Designing a minibinder for a bacterial HIT domain-containing protein

How can a small helical protein grip a surface made mostly of loops, where aromatic rings lie among charged side chains and exposed backbone? This site on a bacterial HIT domain-containing protein asks a binder to cover greasy groups without leaving polar ones short of partners.

The target sequence: MIYENDYIYIELEKHEVPWLKIFAKRKCKEMSECDKTTKEIIYRALEIIEKEMIEYFKPDKINIASFGNYVQQVHWHIQARFQNDSFFPEPLWGQKQREGNVALPSMEVFIEKVREKLAAAI

The starting binder, 91 residues long: MDFEFRSEPERQLFDLGVQFVRQGRAELGSRGDDLDEAFEVAFRAVLAVIRGEIDRDEAEEALDAVPFDDPAVEKRIRSALAHAVVVVRNV

Folding the sequences together gives this model.
């Protein structure tokens, strides 16, 4: 767990690309079941993380998604995607396209930058 | 294949693993004739190690102890299980 407040918690998924997950702290099954403040904080967290991912990793694209077919607590994925990652243009849970060749700067430095910005804003 | 699961995530992992390993069977030709049985052996090793939540590192470590006979089959099974873990944990 990399960040937590009264409304959300954020986890890092270990992967060849930068990938964070934002969970609603209340176990809402659908977005419409989450309180307004939780929904607003999720949106702000996504925006803050997206901007930092773009600045720090300079990816080809950011992917943002929410599902819940297997993990039925409201959560959102945010991923920095590269044309030479293993899956592009497929989602990370789609068909592998190649052996990825992504070189990333320190994830720990990125996580500290994100943590500081989230603590200041939400 | 006949497994008894301790949780819904374990059953989901198995079902997805079977689906994903079978998607690549045609590329193996006759080397894929034992794919389901090799997957079953591999998955039993994973079940013996995972406890509670599905842990990707524990699943990979369990597979290191499996005596795979065919490297192409091993690669297919590892890929299928890694992908199934991603889906069960994240989707």
């Amino acid at each position: 767990m990399i960040y937590e407040n009264d409304y959300i918690y954020i986890e890092l998924e270990k992967h060849e690309v930068p990938w964070l997950k934002i969970f609603a702290k209340r176990k809402c099954k659908e977005m419409s079941e989450c309180d307004k403040t939780t929904k607003e904080i999720i949106y702000r967290a996504l925006e803050i993380i997206e901007k930092e991912m773009i600045e720090y990793f300079k990816p080809d694209k950011i992917n943002i998604a929410s599902f819940g077919n297997y993990v039925q607590q409201v959560h959102w994925h945010i991923q920095a995607r590269f044309q030479n990652d293993s899956f592009f243009p497929e989602p990370l849970w789609g068909q592998k396209q190649r052996e990825g060749n992504v070189a990333l700067p320190s994830m720990e430095v990125f996580i500290e930058k994100v943590r500081e910005k989230l603590a200041a804003a939400i | 294949m006949d497994f008894e699961f301790r949780s819904e995530p374990e059953r989901q992992l198995f079902d997805l693993g079977v689906q994903f390993v079978r998607q690549g069977r045609a590329e193996l030709g006759s080397r894929g004739d034992d794919l389901d049985e090799a997957f079953e052996v591999a998955f039993r090793a994973v079940l013996a190690v995972i406890r509670g939540e599905i842990d990707r590192d524990e699943a990979e470590e369990a597979l290191d102890a499996v005596p795979f006979d065919d490297p192409a089959v091993e690669k297919r099974i590892r890929s299928a299980l890694a992908h199934a873990v991603v889906v069960v944990r994240n989707v």

Every structure and binding effect here is computed, not measured. Mutations are always in the binder, and each design is built on and compared with the template, the best design so far.

1. The starting binder has no reliably modelled position on the target, so its contacts are unknown. Is a variant with p.His83Glu, p.Val86Leu and p.Val87Tyr in helix 4, plus p.Val91Arg at the tail, expected to bind worse? Prediction: yes, worse. It also lacks a reliable position, so no contact explains the decline.

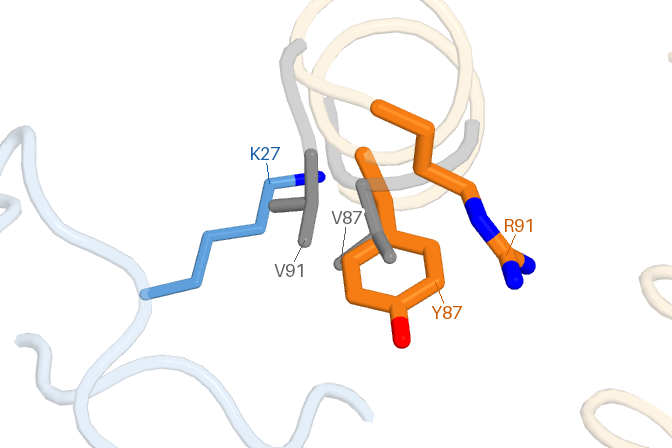
Mutations p.Val91Arg and p.Val87Tyr near target Lys27, with the old binder laid onto the new pose (old side chains gray, new ones orange, target residues blue). Dashes in these pictures mark polar contacts in a single prediction; the text goes by what most predictions agree on, which may be fewer bonds.

2. What do p.Gln12Phe (helix 1), p.Arg56Lys (helix 3), p.Asn90Asp (helix 4) and p.Val91Asn (tail) do to the starting binder's computed affinity? Prediction: they lower it. Neither version docks convincingly, leaving the cause unknown.

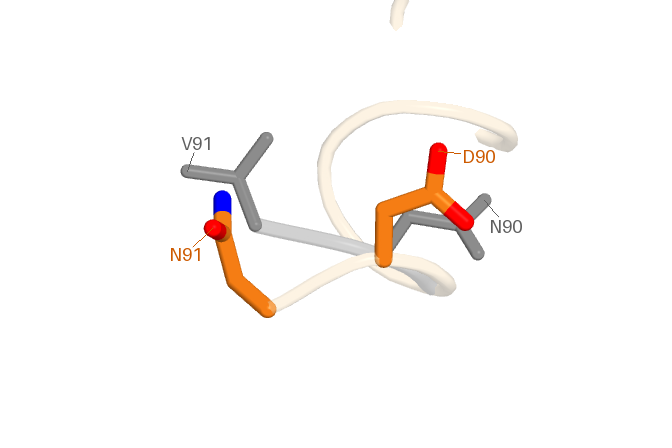
Mutations p.Asn90Asp and p.Val91Asn, with the old binder laid onto the new pose and no target residue close enough to draw.

3. Is the modelled interaction likely to be reinforced by p.Phe43His in helix 2 and p.Ser79Asp in helix 4? Prediction: yes, likely reinforced. The binder now takes a definite position. Asp79 forms a salt bridge with target Lys96, although the like charge of target Glu99 is close, while His43 makes no lasting contact. The bridge plausibly helps, but neither mutation is tested alone. Both enter the template.

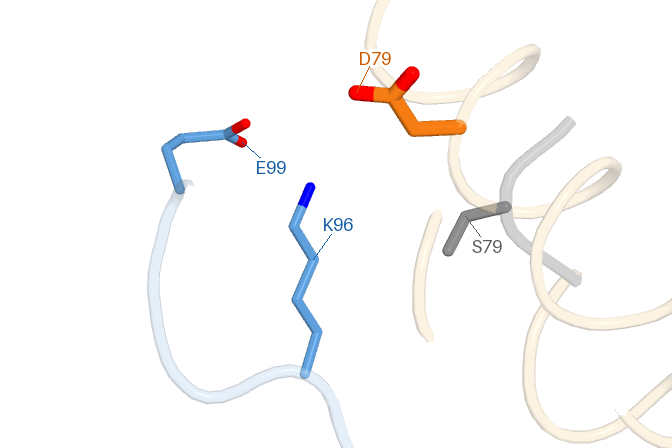
Mutation p.Ser79Asp with target Lys96 and Glu99.

4. Binder Arg56 pairs with target Glu13 and hydrogen-bonds to the target's Lys14 backbone. Binder His83 rests against target Phe87 and Trp93 and hydrogen-bonds to the target's Gly94 backbone. Binder Gln12 and Arg76 (helix 4) lack steady partners. True or false: p.Gln12Arg, p.Arg56Pro, p.Arg76Lys and p.His83Asn would cost predicted binding. Prediction: true, much is lost. No dependable placement remains. Proline may distort helix 3, and asparagine offers less packing surface than histidine.

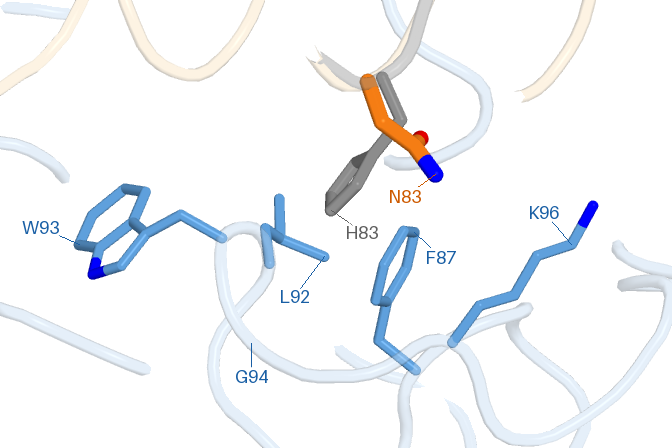
Mutation p.His83Asn with target Phe87, Trp93 and Gly94.

5. Besides His83's contacts, binder Phe20 (helix 1) touches target Gly94, and Val86 touches target His15 and Trp19. Binder Val91 meets target Trp93 and bonds backbone to backbone with target Tyr70. Does the p.Phe20Thr, p.His83Val, p.Val86Tyr and p.Val91Met variant bind more tightly in the model? Prediction: no, binding is far weaker. Docking becomes uncertain, perhaps because so many packing surfaces are reshaped together.

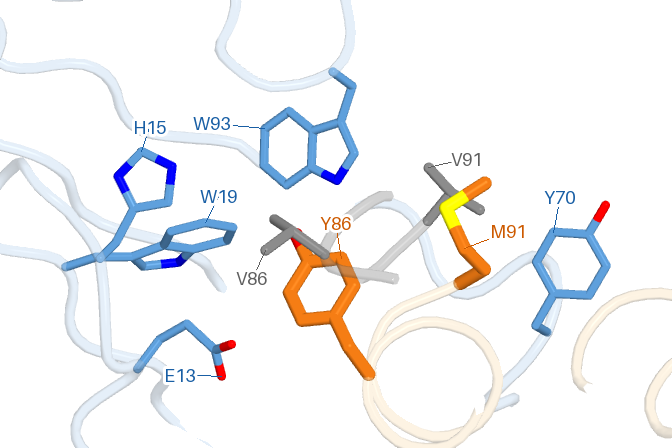
Mutations p.Val91Met and p.Val86Tyr with target His15, Trp19, Tyr70 and Trp93.

6. Binder Phe20 and His83 both reach target Gly94. Is the p.Phe20Tyr and p.His83Phe variant expected to bind worse than the template? Prediction: yes, far worse. Although both positions keep rings, the binder has no settled position. Phenylalanine cannot supply histidine's side-chain hydrogen bond, and tyrosine adds a hydroxyl that needs room; either could matter.

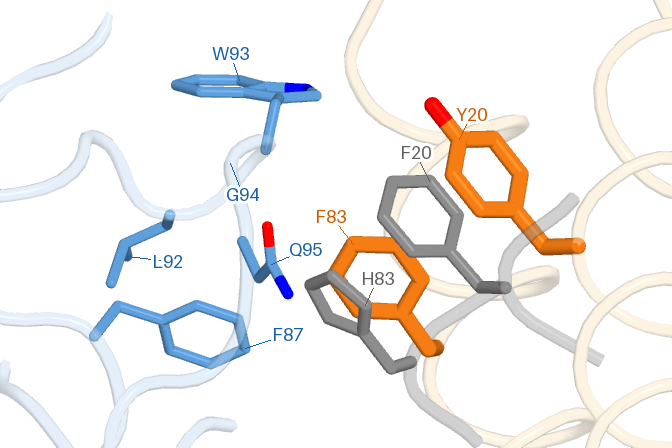
Mutations p.His83Phe and p.Phe20Tyr with target Phe87, Trp93, Gly94 and Gln95.

7. Binder Asn90 lies against target Trp19 and His77, hydrogen-bonds to target Lys21 and makes a backbone hydrogen bond to that histidine. Binder Arg56 pairs with target Glu13. What do p.Arg56Pro and p.Asn90Ile do to computed affinity? Prediction: they lower it sharply. The complex is no longer well defined. Isoleucine's lack of a polar side chain is a plausible cause, but so is proline within a helix.

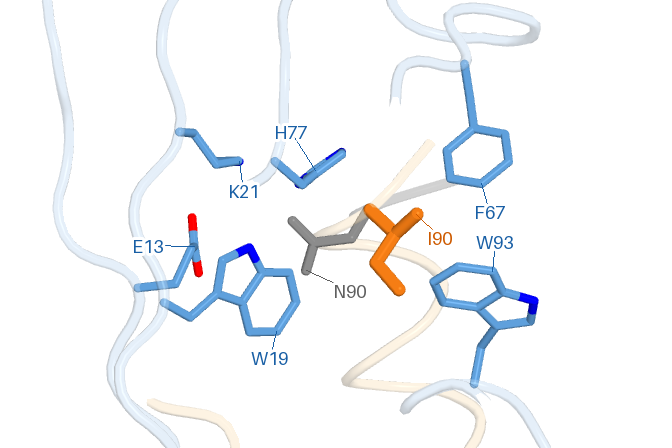
Mutation p.Asn90Ile with target Trp19, Lys21 and His77.

8. Binder Phe39, in helix 2, has no stable contact with the target. Is p.Phe39Glu likely to reinforce the modelled interaction? Prediction: yes, greatly. Glu39 has no stable contact either, but binder Asn90 gains a backbone hydrogen bond to target Trp93. The effect appears indirect, possibly through helix packing or overall charge; the contacts do not settle it. Glu39 joins the template.

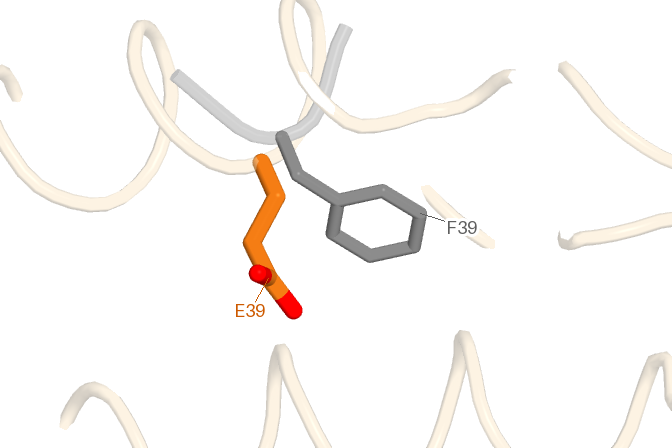
Mutation p.Phe39Glu, with no target residue close enough to draw.

9. In this template, binder Leu13 (helix 1) touches target Tyr70, and Phe20 touches target Gln95. Binder Asn90 hydrogen-bonds to target Glu13 and Lys21, and Val91 pairs its backbone with target Asn69 and Tyr70. True or false: p.Leu13Arg, p.Phe20Arg, p.Asn90Glu and p.Val91Ile would cost predicted binding. Prediction: true, the loss is large. No trustworthy arrangement emerges. The arginines put charge at packing positions, and Glu90 may repel target Glu13.

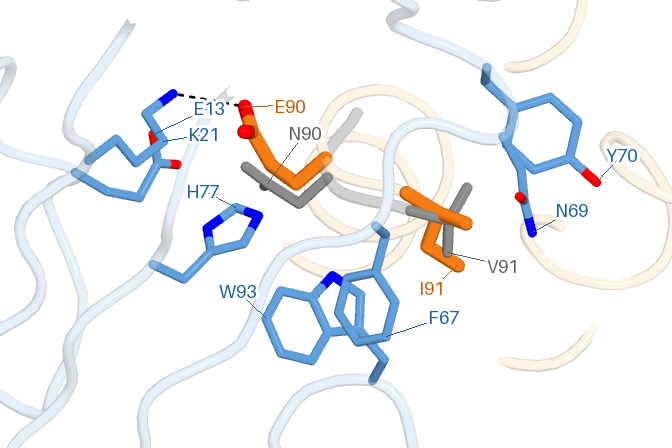
Mutations p.Asn90Glu and p.Val91Ile with target Glu13, Lys21, Tyr70 and Trp93.

10. Alongside its backbone bonds, binder Val91 leans on target Trp93. Is the p.Val91Phe variant expected to bind more tightly? Prediction: no, binding is weaker. Phe91 keeps those contacts and adds packing against target Phe67 and Tyr70, but binder Val49 and Ile50, in helix 2, lose their backbone hydrogen bonds to that tyrosine. The larger ring seems to disturb more than it contributes.

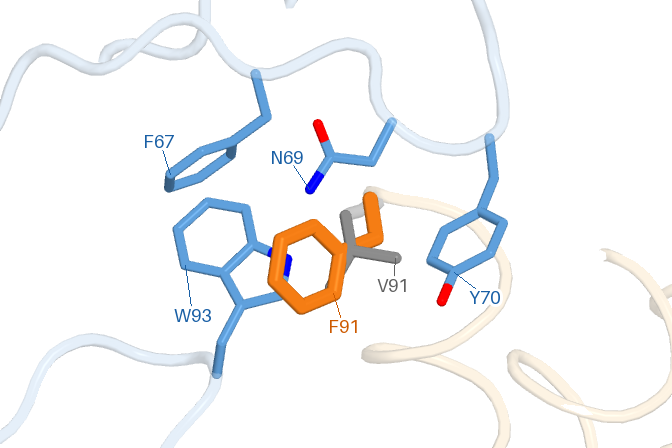
Mutation p.Val91Phe with target Phe67, Asn69, Tyr70 and Trp93.

11. Binder Lys75, in helix 4, pairs with target Glu99 but sits near target Lys96. Binder Phe20, Arg56 and His83 reach target Gln95, Glu13 and Gly94, respectively. Is the p.Phe20Gln, p.Arg56Glu, p.Lys75Ala and p.His83Asn variant modelled as a worse binder? Prediction: yes, far worse. Glu56 and Ala75 disengage, Asn83 keeps only target Phe87, and Val49 loses its bond to target Tyr70. Gln20 bonds to the target's Gly94 backbone and binder Gln23 settles against target Gln95, apparently too little to compensate.

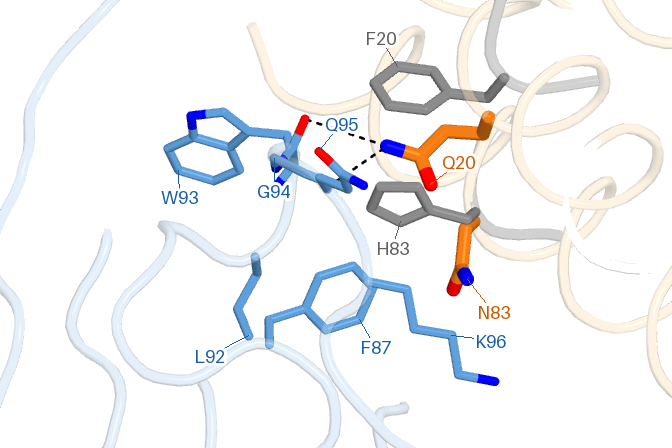
Mutations p.His83Asn and p.Phe20Gln with target Phe87, Gly94 and Gln95.

12. Binder Arg89, in helix 4, forms a salt bridge with target Glu13 near target Lys21, while Val91 holds the target's Asn69 and Tyr70 backbone. What do p.Arg89His and p.Val91Trp do to computed affinity? Prediction: they lower it. His89 only grazes its neighbours on the target, and Trp91 keeps target Asn69 and Trp93 but releases Tyr70. Binder Val49 and Ile50 also lose their bonds to that tyrosine, though Ile50 now lies against it, and Arg56 stops packing against target Lys14. Both the missing bridge and the bulky tail may contribute.

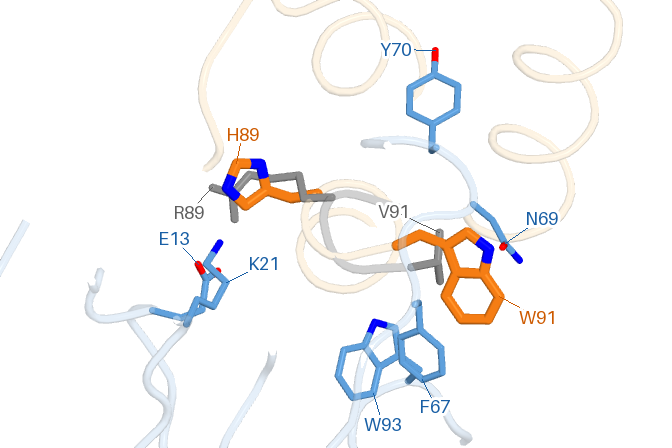
Mutations p.Val91Trp and p.Arg89His with target Glu13, Lys21, Asn69 and Trp93.

13. Binder Arg56 engages target Glu13 and Lys14, whereas Arg76 has no regular partner. Are p.Arg56Gln and p.Arg76Lys likely to reinforce the modelled interaction? Prediction: no, it is likely left about as it is. Neither new residue holds on to the target, so Arg56's salt bridge looks dispensable, perhaps because binder Arg89 also pairs with target Glu13. The template stays unchanged.

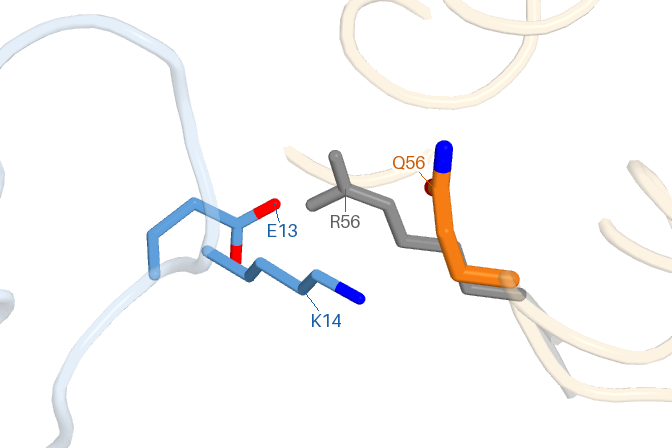
Mutation p.Arg56Gln with target Glu13 and Lys14.

14. Binder Phe20 lies against target Gln95. True or false: p.Phe20Leu would cost predicted binding. Prediction: true, a great deal is lost. Leu20 makes no lasting contact, and backbone hydrogen bonds vanish from binder Val49, Asn90 and Val91 to target Tyr70, Trp93 and Asn69, respectively. This lone mutation suggests that the ring helps seat the wider interface, a job for which hydrophobicity alone is insufficient.

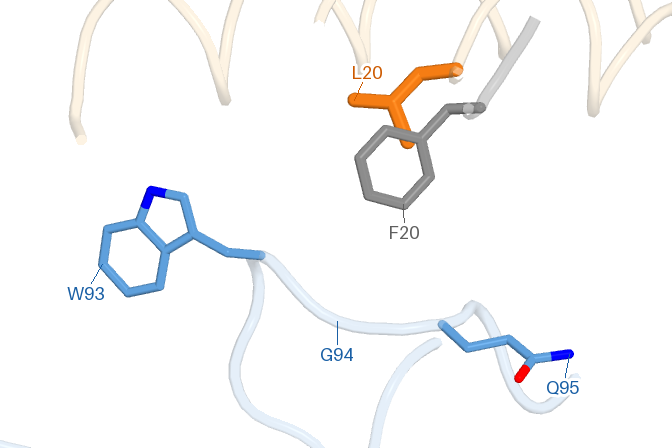
Mutation p.Phe20Leu with target Trp93, Gly94 and Gln95.

15. Along helix 4, binder His83, Val87, Arg89 and Asn90 have partners including target Phe87, Trp93, Glu13 and Lys21, respectively. Is the p.His83Leu, p.Val87Ile, p.Arg89Phe and p.Asn90Tyr variant expected to bind more tightly? Prediction: no, binding is far weaker. The binder cannot be placed with confidence. Greasier side chains probably fail to replace the salt bridge and hydrogen bonds, even beside aromatic rings.

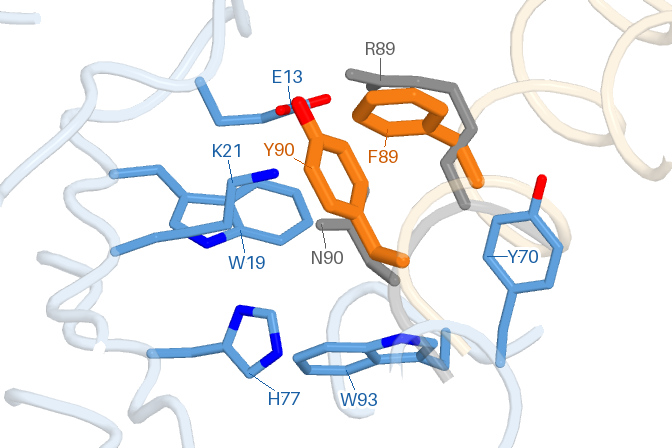
Mutations p.Asn90Tyr and p.Arg89Phe, with the variant laid onto the earlier design's pose, beside target Glu13, Trp19, Lys21 and His77.

16. Binder Ile50 bonds through its backbone to target Tyr70, Arg56 pairs with target Glu13, and Val86 and Asn90 touch target Trp19. Is the p.Ile50Thr, p.Arg56Gln, p.Val86Leu and p.Asn90Ser variant expected to bind worse? Prediction: yes, far worse. Its docking is unresolved. Since Gln56 is tolerated in design 13, suspicion falls on the others; serine, for example, may be too short to reach Asn90's partners.

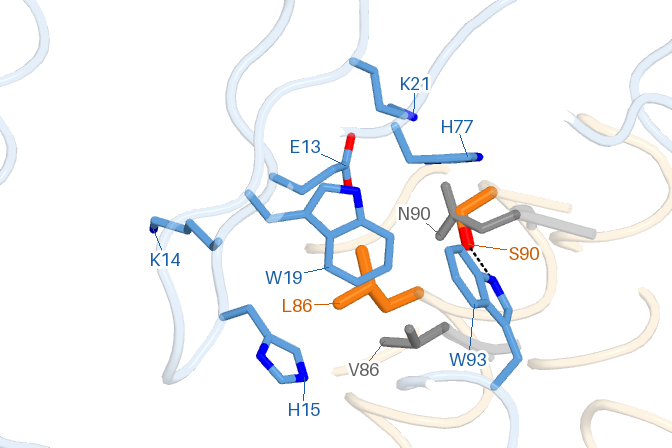
Mutations p.Asn90Ser and p.Val86Leu with target Glu13, Trp19, Lys21 and His77.

17. Binder Val86 touches target Trp19, while Glu4 (in a loop), Pro9 and Gly24 (both helix 1) lack steady target contacts. What do p.Glu4Asp, p.Pro9Phe, p.Gly24Ile and p.Val86Thr do to computed affinity? Prediction: they raise it. Phe9 packs against target Asn69 and Tyr70, and Thr86 keeps target Trp19. Asp4 and Ile24 remain unengaged, and Val91 loses its packing with target Trp93. The new ring may help, as may replacing proline and glycine in a helix, but no mutation is isolated. All four are kept.

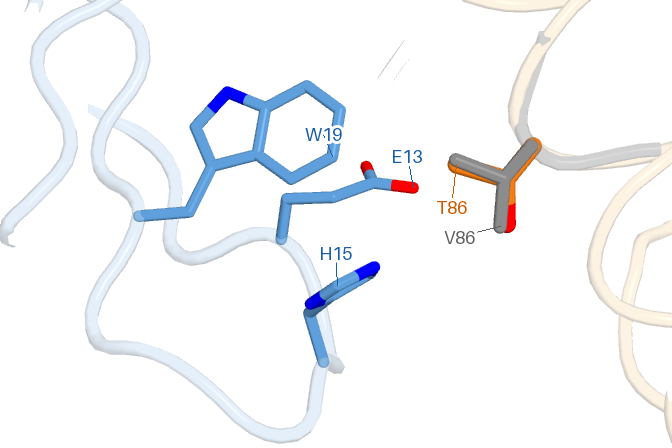
Mutation p.Val86Thr with target Glu13, His15 and Trp19.

Design 17 is the best overall, with a confidently modelled interface and far better predicted binding than the start. It carries p.Glu4Asp, p.Pro9Phe, p.Gly24Ile, p.Phe39Glu, p.Phe43His, p.Ser79Asp and p.Val86Thr.

Its sequence: MDFDFRSEFERQLFDLGVQFVRQIRAELGSRGDDLDEAEEVAHRAVLAVIRGEIDRDEAEEALDAVPFDDPAVEKRIRDALAHAVTVVRNV

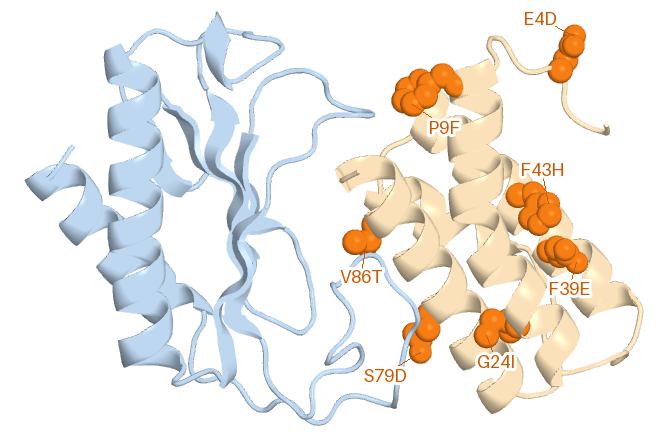
The final complex, target pale blue and binder pale orange, with side chains that differ from the start as orange spheres.

The predictions favor a binder whose helix 4 mixes polar contacts with compact packing. Lys75, Asp79 and Arg89 complement target Glu99, Lys96 and Glu13. Binder His83 and Asn90 both pack against rings and form hydrogen bonds, while the small, branched Thr86 and Val87 fit target Trp19 and Trp93. Much of this evidence comes from combined mutations, so individual contributions remain uncertain.

Elsewhere, they favor Phe20 against target Gln95 and Glu39 away from the interface, each supported by a single mutation. Target Tyr70 is best surrounded by binder Phe9 and Leu13 and the backbones of Val49, Ile50 and Val91. The predictions argue against leucine at binder position 20, large rings at 91 and, less directly, proline at 56 or greasy replacements for His83, Arg89 and Asn90.